Nanobody mutations against a Chryseobacterium helix-turn-helix transcriptional regulator

Target sequence: KMIQEKLRTLRKQKKMSQETMAKILSTDTSSYSRKENGKSKIHDDEWEKLAKALEVSVDDIKESEFSGNCSQ

Starting nanobody, numbered sequentially along the chain: QVQLQESGGGLVQPGGSLRLSCSASGSIASIFVMGWYRQALGKQRELVANIYTGGITDYIDSVKGRFTISRDNAKNMVYLQMNSLKPEDTAVYFCNALPPAKRITEPVPDYWGQGTQVTVSS

Predicted complex (target, then binder):
């Protein structure tokens, strides 16, 4: 499982609720919460949408393959 | 620096409407999120509504369907249309702006207005 710690930290820093993030992905809040908590996958097109809405690059929010919080 | 000035508060009967305005001294087109907060007597300041540069809005549950936040980047204005007002909406309302961070790891301070009083009573 991969907890999306960079995404969560930046979301909170920018004052965004999980509900707002779910709106960005056109999904419900529980589905977004599962993605942020590493219980479901964030797809490449979703990463792009999130990065655009947060006004950052995907690299600023996506965990690296070598991140300590990542498990397959 | 962004300086914020609220207006439009006042006394209104339950069920009434008010429109709050927030004017900014700098361009709000570059501001990541603008929002309205409120603080009732003896309570902590709470979020009411946010509007983001992409136009996405967010509201607390108690105001959904009654309040509408909007922004006019050309006029450097943010508005809060408040309909169907209730006594529990009585508070000082504050405009808030969070500029974009220069770096993802650099915290930036919010900007706040001085507040405008909204009183809902018969």
């Amino acid at each position: 499982k991969m907890i999306q710690e960079k995404l969560r930290t930046l979301r909170k820093q920018k004052k965004m609720s999980q509900e707002t993030m779910a709106k960005i992905l056109s999904t419900d809040t529980s589905s977004y919460s599962r993605k942020e908590n590493g219980k479901s996958k964030i797809h490449d097109d979703e990463w792009e949408k999130l990065a655009k809405a947060l006004e950052v690059s995907v690299d600023d929010i996506k965990e690296s393959e070598f991140s300590g919080n990542c498990s397959q | 620096q962004v300086q914020l000035q609220e207006s439009g508060g006042g006394l209104v009967q339950p069920g009434g409407s008010l429109r709050l305005s927030c004017s900014a001294s700098g361009s709000i087109a570059s501001i990541f999120v603008m929002g309205w907060y409120r603080q009732a007597l003896g309570k902590q300041r709470e979020l009411v509504a946010n509007i983001y540069t992409g136009g996405i809005t967010d509201y607390i549950d108690s105001v959904k369907g009654r309040f509408t936040i909007s922004r006019d980047n050309a006029k450097n204005m943010v508005y809060l249309q408040m309909n169907s007002l209730k006594p529990e909406d009585t508070a000082v309302y504050f405009c808030n702006a969070l500029p974009p961070a220069k770096r993802i790891t650099e915290p930036v301070p919010d900007y706040w207005g001085q507040g405008t009083q909204v009183t809902v009573s018969s």

All structures and outcomes here are computed, with the effects of mutations inferred from predictions rather than measured.

1. p.Phe32Val/p.Tyr52Leu/p.Asp58Ala gave a predicted loss against the starting nanobody, which remained the baseline. The mutations removed aromatic rings from CDR1 and CDR2 and a negative charge from CDR2. Neither sequence had a reliable modelled placement on the target, so no contact could account for the difference.

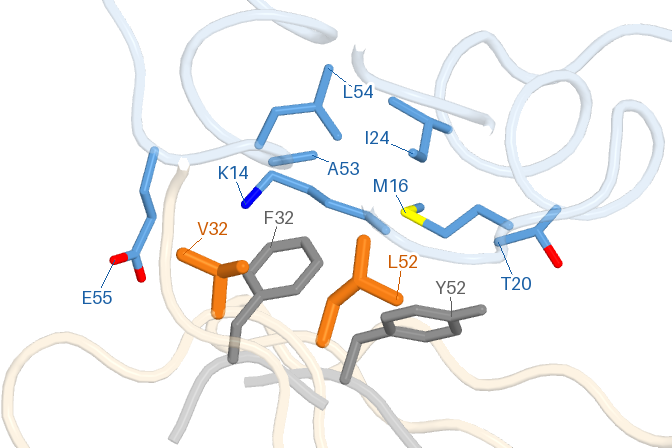
Binder p.Phe32Val/p.Tyr52Leu near target Lys14, Met16 and Leu54, with old side chains gray, new ones orange and target residues blue. Only one of the repeated predictions is pictured each time, with dashes for its possible hydrogen bonds; a bond that most other predictions lack is treated as absent in the text.

2. p.Asp58Gly/p.Asn96Glu/p.Leu98Ile/p.Asp110Glu produced a predicted loss. CDR2 gave up an acid, while CDR3 acquired one, lengthened another and took a differently branched hydrophobic side chain. The binding position stayed uncertain, leaving the result unexplained.

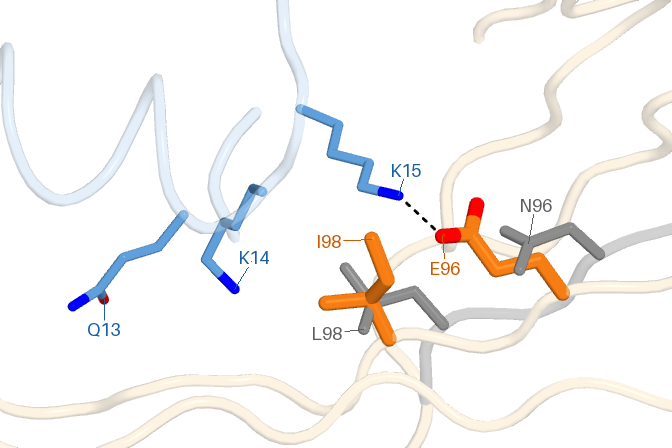
Binder p.Leu98Ile/p.Asn96Glu with target Gln13, Lys14 and Lys15.

3. For p.Phe32Leu/p.Asp58Glu/p.Asn96Arg, the result was a predicted loss. This variant placed a positive charge in CDR3, replaced the CDR1 ring with an aliphatic group and extended the CDR2 acid. It yielded no dependable contacts to interpret.

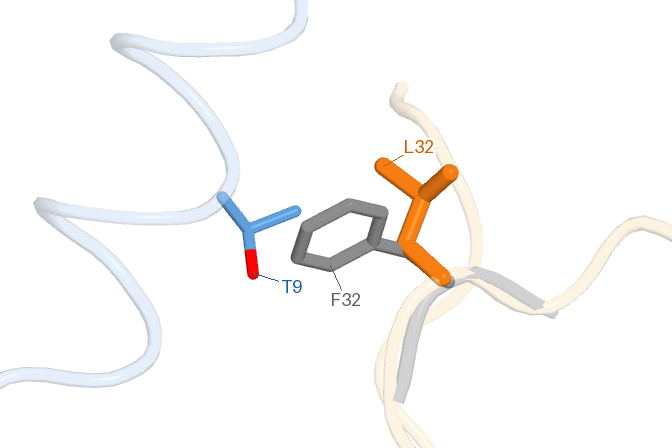
Binder p.Phe32Leu near target Thr9, with the old binder overlaid on the new pose.

4. p.Val33Asp/p.Leu98Thr/p.Ile104His came out as a predicted loss. Hydrophobic side chains in CDR1 and CDR3 became charged or polar. Such groups cost more to bury without a partner, but with no settled complex that could not be established as the cause.

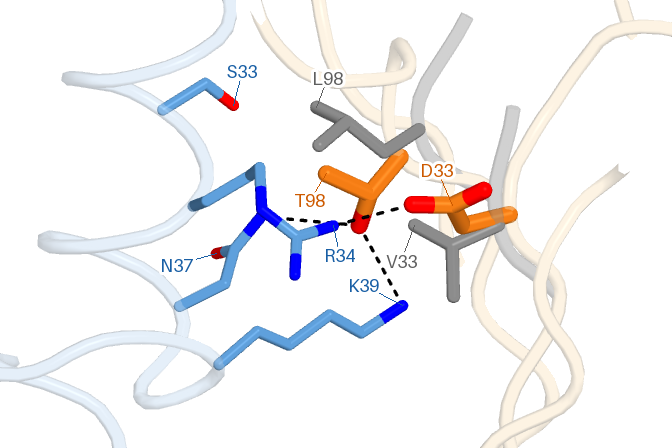
An overlay of binder p.Leu98Thr/p.Val33Asp beside target Ser33, Arg34, Asn37 and Lys39.

5. With p.Tyr52Met/p.Asp58Leu/p.Asn96Ser came a predicted loss, and the starting sequence was retained. CDR2 became more aliphatic and the polar group at CDR3 position 96 shorter. The nanobody still lacked a convincing site, so contacts offered no explanation.

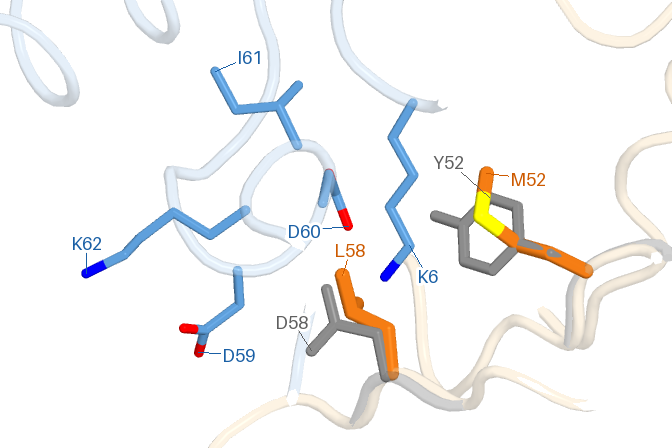
An overlay of binder p.Asp58Leu/p.Tyr52Met beside target Lys6, Asp59, Asp60, Ile61 and Lys62.

6. p.Tyr52Phe/p.Ile56Leu/p.Ala101Pro delivered a large predicted gain and became the baseline. A well-defined complex now appeared. In CDR2, Phe52 lay against the target's loop residues Lys15 and Met16, and Leu56 met Thr20 and Ile24 on the following helix. In CDR3, Pro101 grazed target Gln13. Dropping the tyrosine hydroxyl may have suited the nonpolar methionine and lysine stem, and proline may have stiffened CDR3, but the mutations arrived together and none could be credited alone.

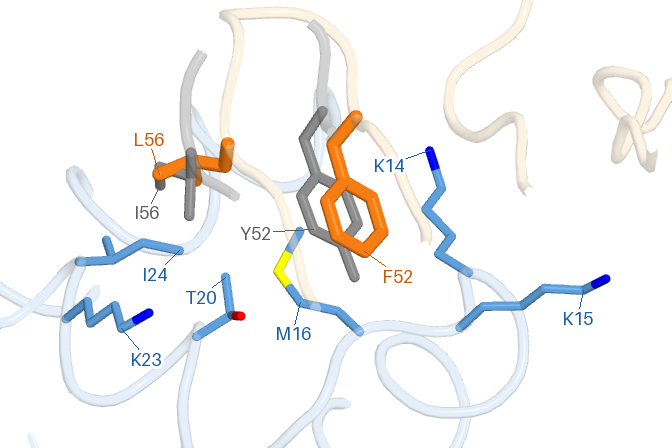
Binder p.Tyr52Phe/p.Ile56Leu with target Lys15, Met16, Thr20 and Ile24.

7. p.Ala29Ser/p.Thr53Ser/p.Pro100Gly made essentially no predicted difference and was not carried forward. Binder positions 29 in CDR1 and 100 in CDR3 had no persistent target contact before or after. In CDR2, Ser53 kept threonine's hydrogen bond to target Glu55, suggesting that the methyl group was dispensable. Elsewhere, binder Pro101 picked up target Lys14, and binder Ile104 exchanged target Val56 for Lys6 and Thr9, without net benefit.

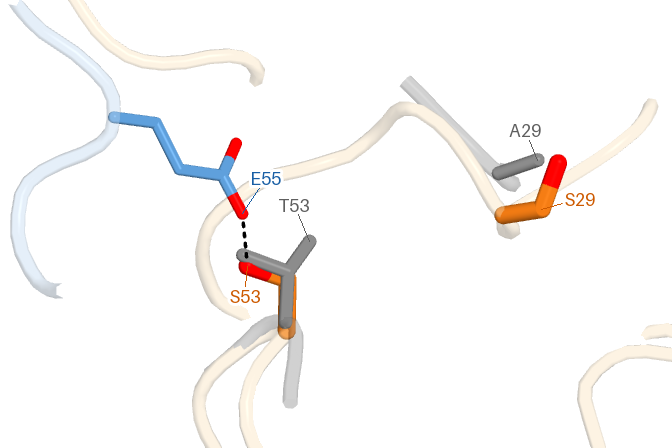
Binder p.Thr53Ser/p.Ala29Ser with target Glu55.

8. p.Phe32Tyr/p.Val33Leu/p.Pro107Val led to a large predicted loss. In the baseline, CDR1 Phe32 nestled among target Lys14, Met16, Leu54 and Glu55, and binder Val33 touched target Lys15. Pro107 in CDR3 only brushed target Gln13. The variant no longer docked reliably. An added hydroxyl and a larger neighbor could have crowded the CDR1 contact, although the proline replacement might also have contributed.

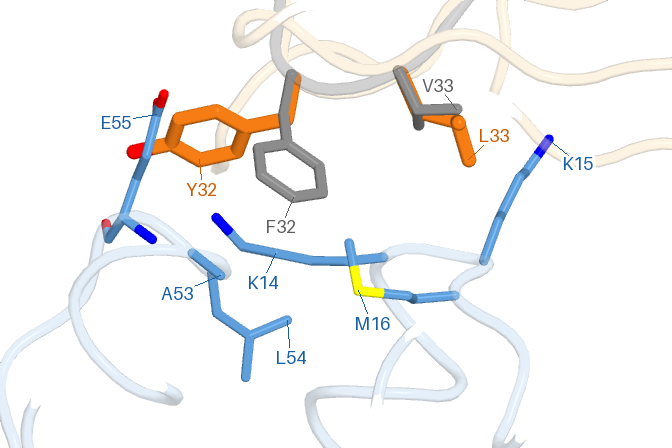
Binder p.Phe32Tyr/p.Val33Leu overlaid on the baseline pose near target Lys14, Lys15, Met16 and Leu54.

9. p.Asp58Gly/p.Asn96Thr/p.Leu98Phe brought a large predicted loss. Binder Asp58 had hydrogen-bonded to target Ser17, including its backbone, and to Thr20, despite lying near the similarly charged Glu19. In CDR3, Asn96 had hydrogen-bonded to target Lys15 while Leu98 rested against it. No clear pose survived. Glycine could not supply the acid's side-chain bonds, and the CDR3 mutations plausibly disturbed the space around the lysine.

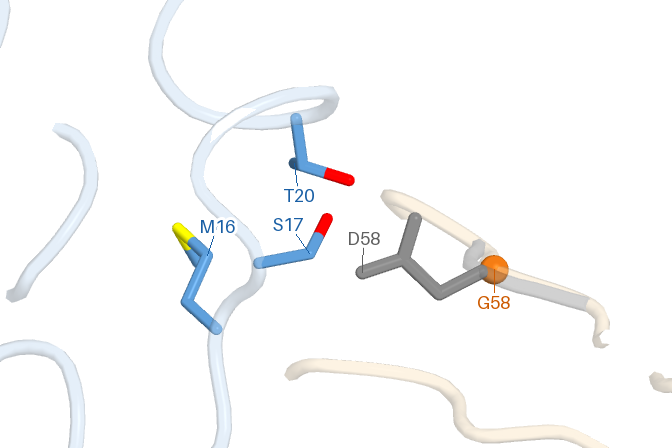
Binder p.Asp58Gly overlaid on the baseline pose near target Met16, Ser17 and Thr20.

10. The outcome of p.Val33Ala/p.Leu56Ile/p.Ile104Val/p.Pro107Ile was a predicted loss. CDR3 Ile104 had contacted target Leu10, Val56 and Asp60, with a backbone hydrogen bond to Gln13. The variant shortened it, trimmed binder Val33 beside target Lys15, and restored the original isoleucine at binder position 56. The placement became uncertain, perhaps because several hydrophobic contacts were weakened or reshaped at once.

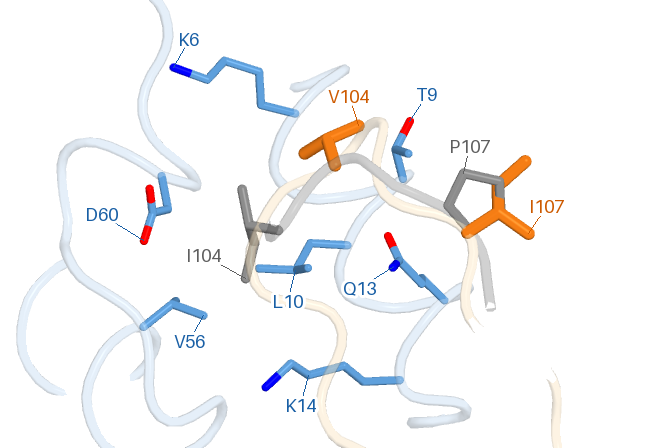
Binder p.Ile104Val/p.Pro107Ile overlaid on the baseline pose near target Leu10, Gln13, Val56 and Asp60.

11. p.Phe32Val/p.Phe52Ile/p.Thr53Ser/p.Asp58Thr showed a large predicted loss, and its binding position was unresolved. Both binder rings that had contacted target Met16 gave way to smaller, branched side chains, and the carboxylate facing target Ser17 and Thr20 disappeared. Those mutations seemed likelier causes than Ser53, which had been tolerated in variant 7.

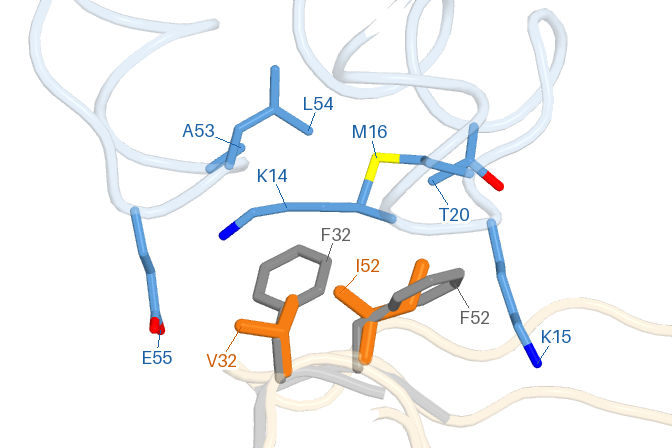
Binder p.Phe32Val/p.Phe52Ile overlaid on the baseline pose near target Lys14, Lys15, Met16 and Leu54.

12. p.Phe32Val/p.Leu56Ala/p.Pro107Asn resulted in a large predicted loss, with no trustworthy complex. Binder Phe52 and Asp58 were intact this time, but that was not enough. Valine probably underfilled the space between target Lys14, Met16 and Leu54, while alanine offered little surface to target Thr20 and Ile24. The contribution of binder Asn107 could not be separated.

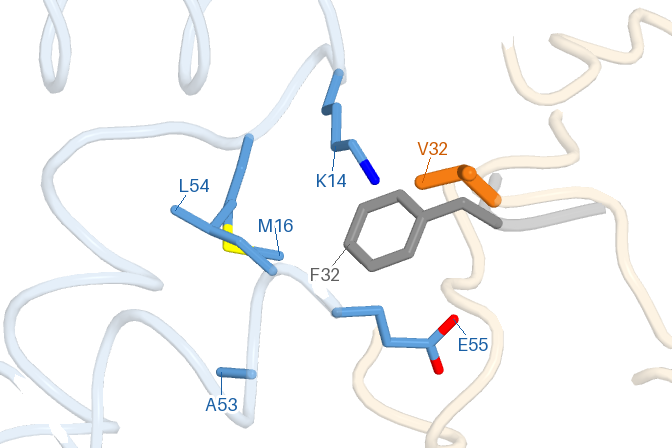
Binder p.Phe32Val overlaid on the baseline pose near target Lys14, Met16, Ala53, Leu54 and Glu55.

13. From p.Phe32Trp/p.Val33Gly/p.Phe52Ser/p.Asn96Asp came a large predicted loss. Binder Val33, Phe52 and Asn96 had all contacted target Lys15, and the variant had no stable placement. Aspartate might in principle pair with that lysine, but any benefit was apparently outweighed by stripping away the surrounding nonpolar surface, by the bulkier ring at binder position 32, or by both.

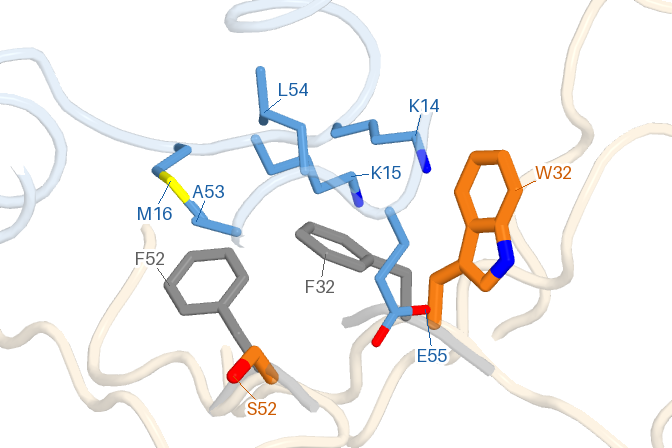
Binder p.Phe32Trp/p.Phe52Ser overlaid on the baseline pose near target Lys14, Lys15, Met16 and Leu54.

14. p.Leu98Ser/p.Pro100Gly/p.Pro107Ile gave a predicted gain and replaced variant 6 as the baseline. All the mutations lay in CDR3. Ser98 still touched target Lys15, Gly100 came lightly against target Lys14, and Ile107 lacked the old proline's faint contact with target Gln13. Binder Pro101 now pressed against target Gln13 and made a backbone hydrogen bond to Lys14, while binder Ile104 traded target Val56 for Thr9. The loop may have settled better along the target helix. Gly100 had also featured in the neutral variant 7, so it could not simply be given the credit.

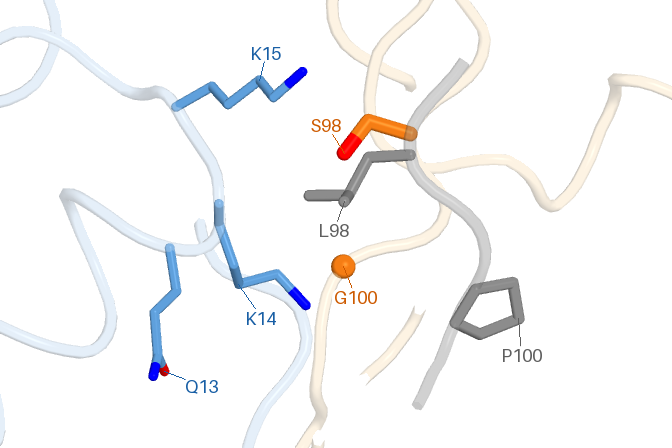
Binder p.Leu98Ser/p.Pro100Gly with target Gln13, Lys14 and Lys15.

15. p.Phe52Leu/p.Ser98Thr/p.Pro101Phe caused a large predicted loss. Binder Pro101 had fitted against target Leu10 and Gln13 while its backbone bonded to Lys14. Phenylalanine there added bulk and removed proline's backbone constraint, and the other mutations altered side chains touching target Lys15. Any of these could have explained why the pose became unreliable.

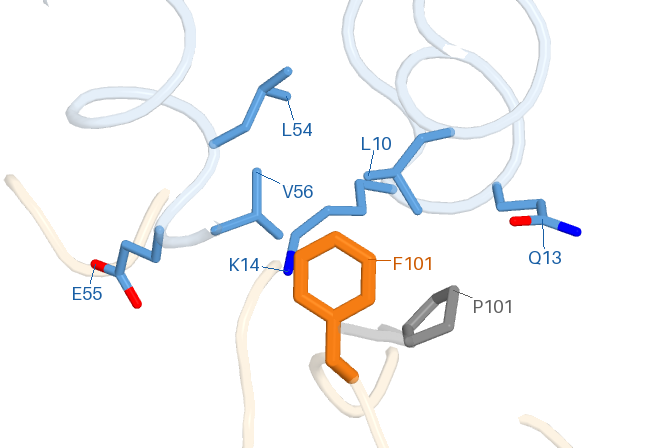
Binder p.Pro101Phe overlaid on the baseline pose near target Leu10, Gln13 and Lys14.

16. p.Phe52Trp/p.Ser98Asn/p.Pro99Asp/p.Pro101Thr registered a large predicted loss, although a defined complex remained. Binder Trp52 hydrogen-bonded to the backbone of target Lys14 and touched Met16 and Thr20, but no longer lay against Lys15. Binder Asn98 kept its contact with that lysine, while Asp99 and Thr101 merely skimmed target Gln13 and Lys14, respectively. Binder Asn96 and framework Tyr37 both lost their hydrogen bonds to target Lys15, and binder Phe32 lost target Ala53. Binder Asp58 gained a salt bridge to target Lys23, but binder Lys64 also approached that positive charge. The new bonds apparently could not offset the looser hold on Lys15 and the loss of Pro101's contacts.

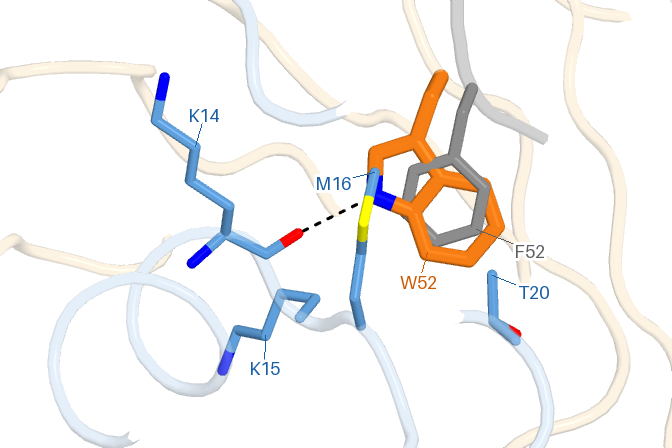
Binder p.Phe52Trp with target Lys14, Lys15, Met16 and Thr20.

17. For p.Phe32Arg/p.Asn50Glu/p.Thr57Asn, there was a large predicted loss and no credible placement. In CDR2, Asn50 had only marginal contact with target Lys15, as had Thr57 with target Thr20 and Lys23. Binder Phe32, by contrast, had been surrounded by target Lys14, Met16, Ala53, Leu54 and Glu55. Putting a charge into that largely nonpolar contact was the likeliest problem, even with Glu55 nearby, though it was not tested alone.

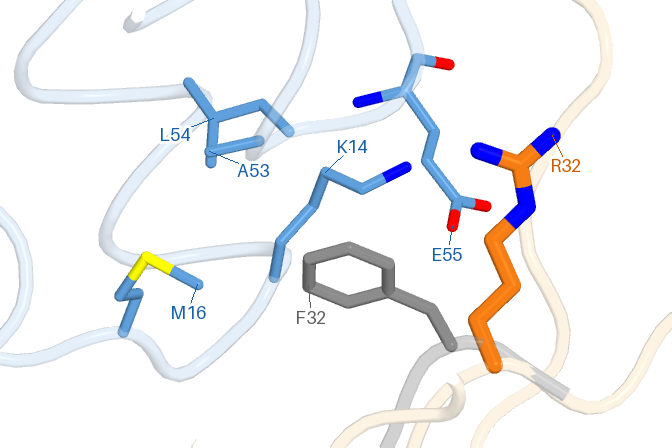
Binder p.Phe32Arg overlaid on the baseline pose near target Lys14, Met16, Ala53, Leu54 and Glu55.

18. p.Thr53Ser/p.Leu56Trp/p.Asp58Glu/p.Pro109Tyr produced a predicted gain over variant 14 and became the baseline. Binder Trp56 kept leucine's contacts with target Thr20 and Ile24 and reached Lys23 as well. Binder Glu58 bonded to target Ser17 and Thr20, added packing and a backbone bond with Ser17, and avoided aspartate's close approach to Glu19. Binder Ser53 preserved the bond to target Glu55, and position 109 in CDR3 stayed clear of the target. Broader helix coverage and less repulsion plausibly outweighed a lost salt bridge between binder Lys64 and target Glu19.

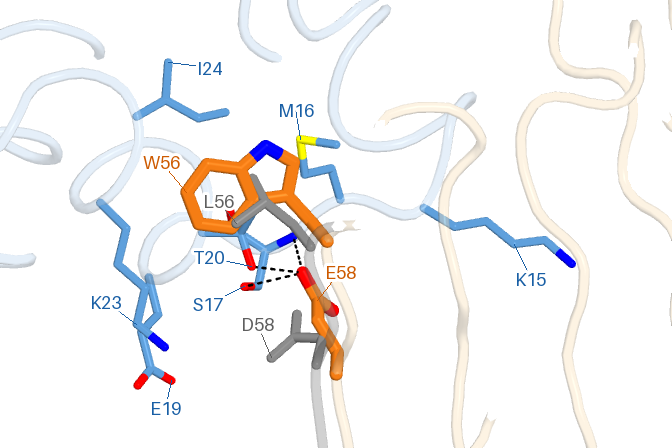
Binder p.Asp58Glu/p.Leu56Trp with target Ser17, Glu19, Thr20, Lys23 and Ile24.

19. p.Trp56Leu/p.Gly100Ser/p.Pro101Ser ended in a large predicted loss and was discarded. The binder gave up the broad ring over target Thr20, Lys23 and Ile24, the glycine beside Lys14, and the proline against Leu10 and Gln13. Its position became uncertain. Since Leu56 had supported a clear complex in earlier baselines, the CDR3 mutations were the stronger suspects.

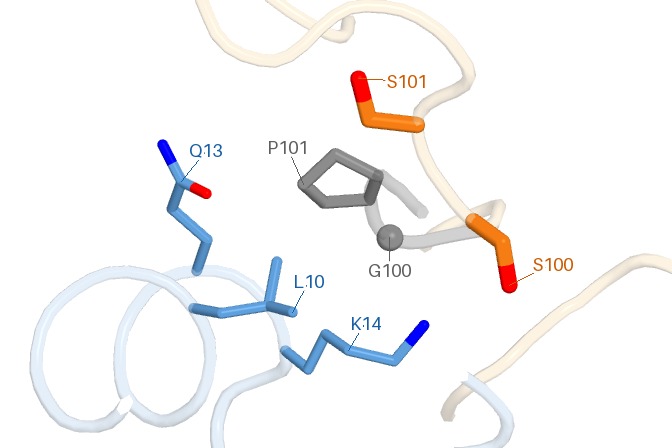
Binder p.Pro101Ser/p.Gly100Ser overlaid on the baseline pose near target Leu10, Gln13 and Lys14.

Variant 18 was the best overall, combining the mutations of variants 6, 14 and 18 for a large predicted gain over the start and a confidently modelled interface.

Its sequence: QVQLQESGGGLVQPGGSLRLSCSASGSIASIFVMGWYRQALGKQRELVANIFSGGWTEYIDSVKGRFTISRDNAKNMVYLQMNSLKPEDTAVYFCNASPGPKRITEIVYDYWGQGTQVTVSS

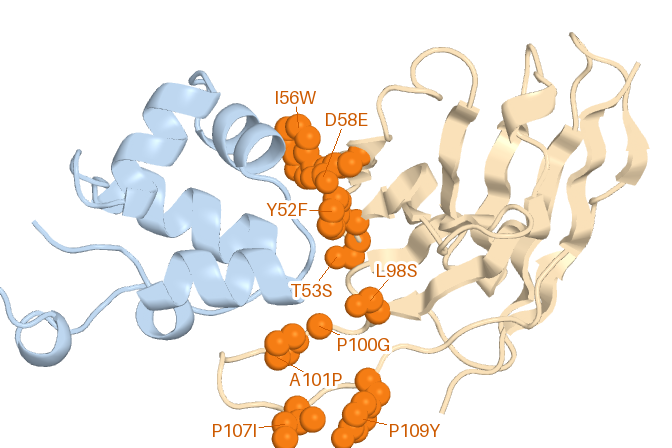
The whole final complex, with the target pale blue, the binder pale orange and side chains that differ from the start as orange spheres.

The predictions favored a binder that enclosed target Lys15 and covered the nonpolar surface around Met16. Binder Tyr37 and Asn96 hydrogen-bonded to the lysine, Asp110 formed a salt bridge with it, and Phe52 and the small Ser98 lay alongside. Phenylalanine was preferred at binder positions 32 and 52, both against Met16, with Phe32 also reaching target Lys14 and Ala53 through Glu55.

Elsewhere in CDR2, the models favored a small hydroxyl residue at 53 for target Glu55, a large hydrophobic side chain at 56 for Thr20, Lys23 and Ile24, and an acid at 58 for Ser17 and Thr20. Tryptophan and glutamate were the best pairing seen at 56 and 58. In CDR3, they favored Pro101 and Ile104 along the target helix from Thr9 to Lys14, each adding a backbone hydrogen bond, with Arg103 paired to target Asp60.

The changes to avoid, on these predictions, were replacing either phenylalanine or Pro101, shrinking the side chains at 56 or 104, removing the acid at 58, and disturbing the bonds to target Lys15. Every variant combined several mutations, so these preferences were inferred from recurring patterns rather than established one residue at a time.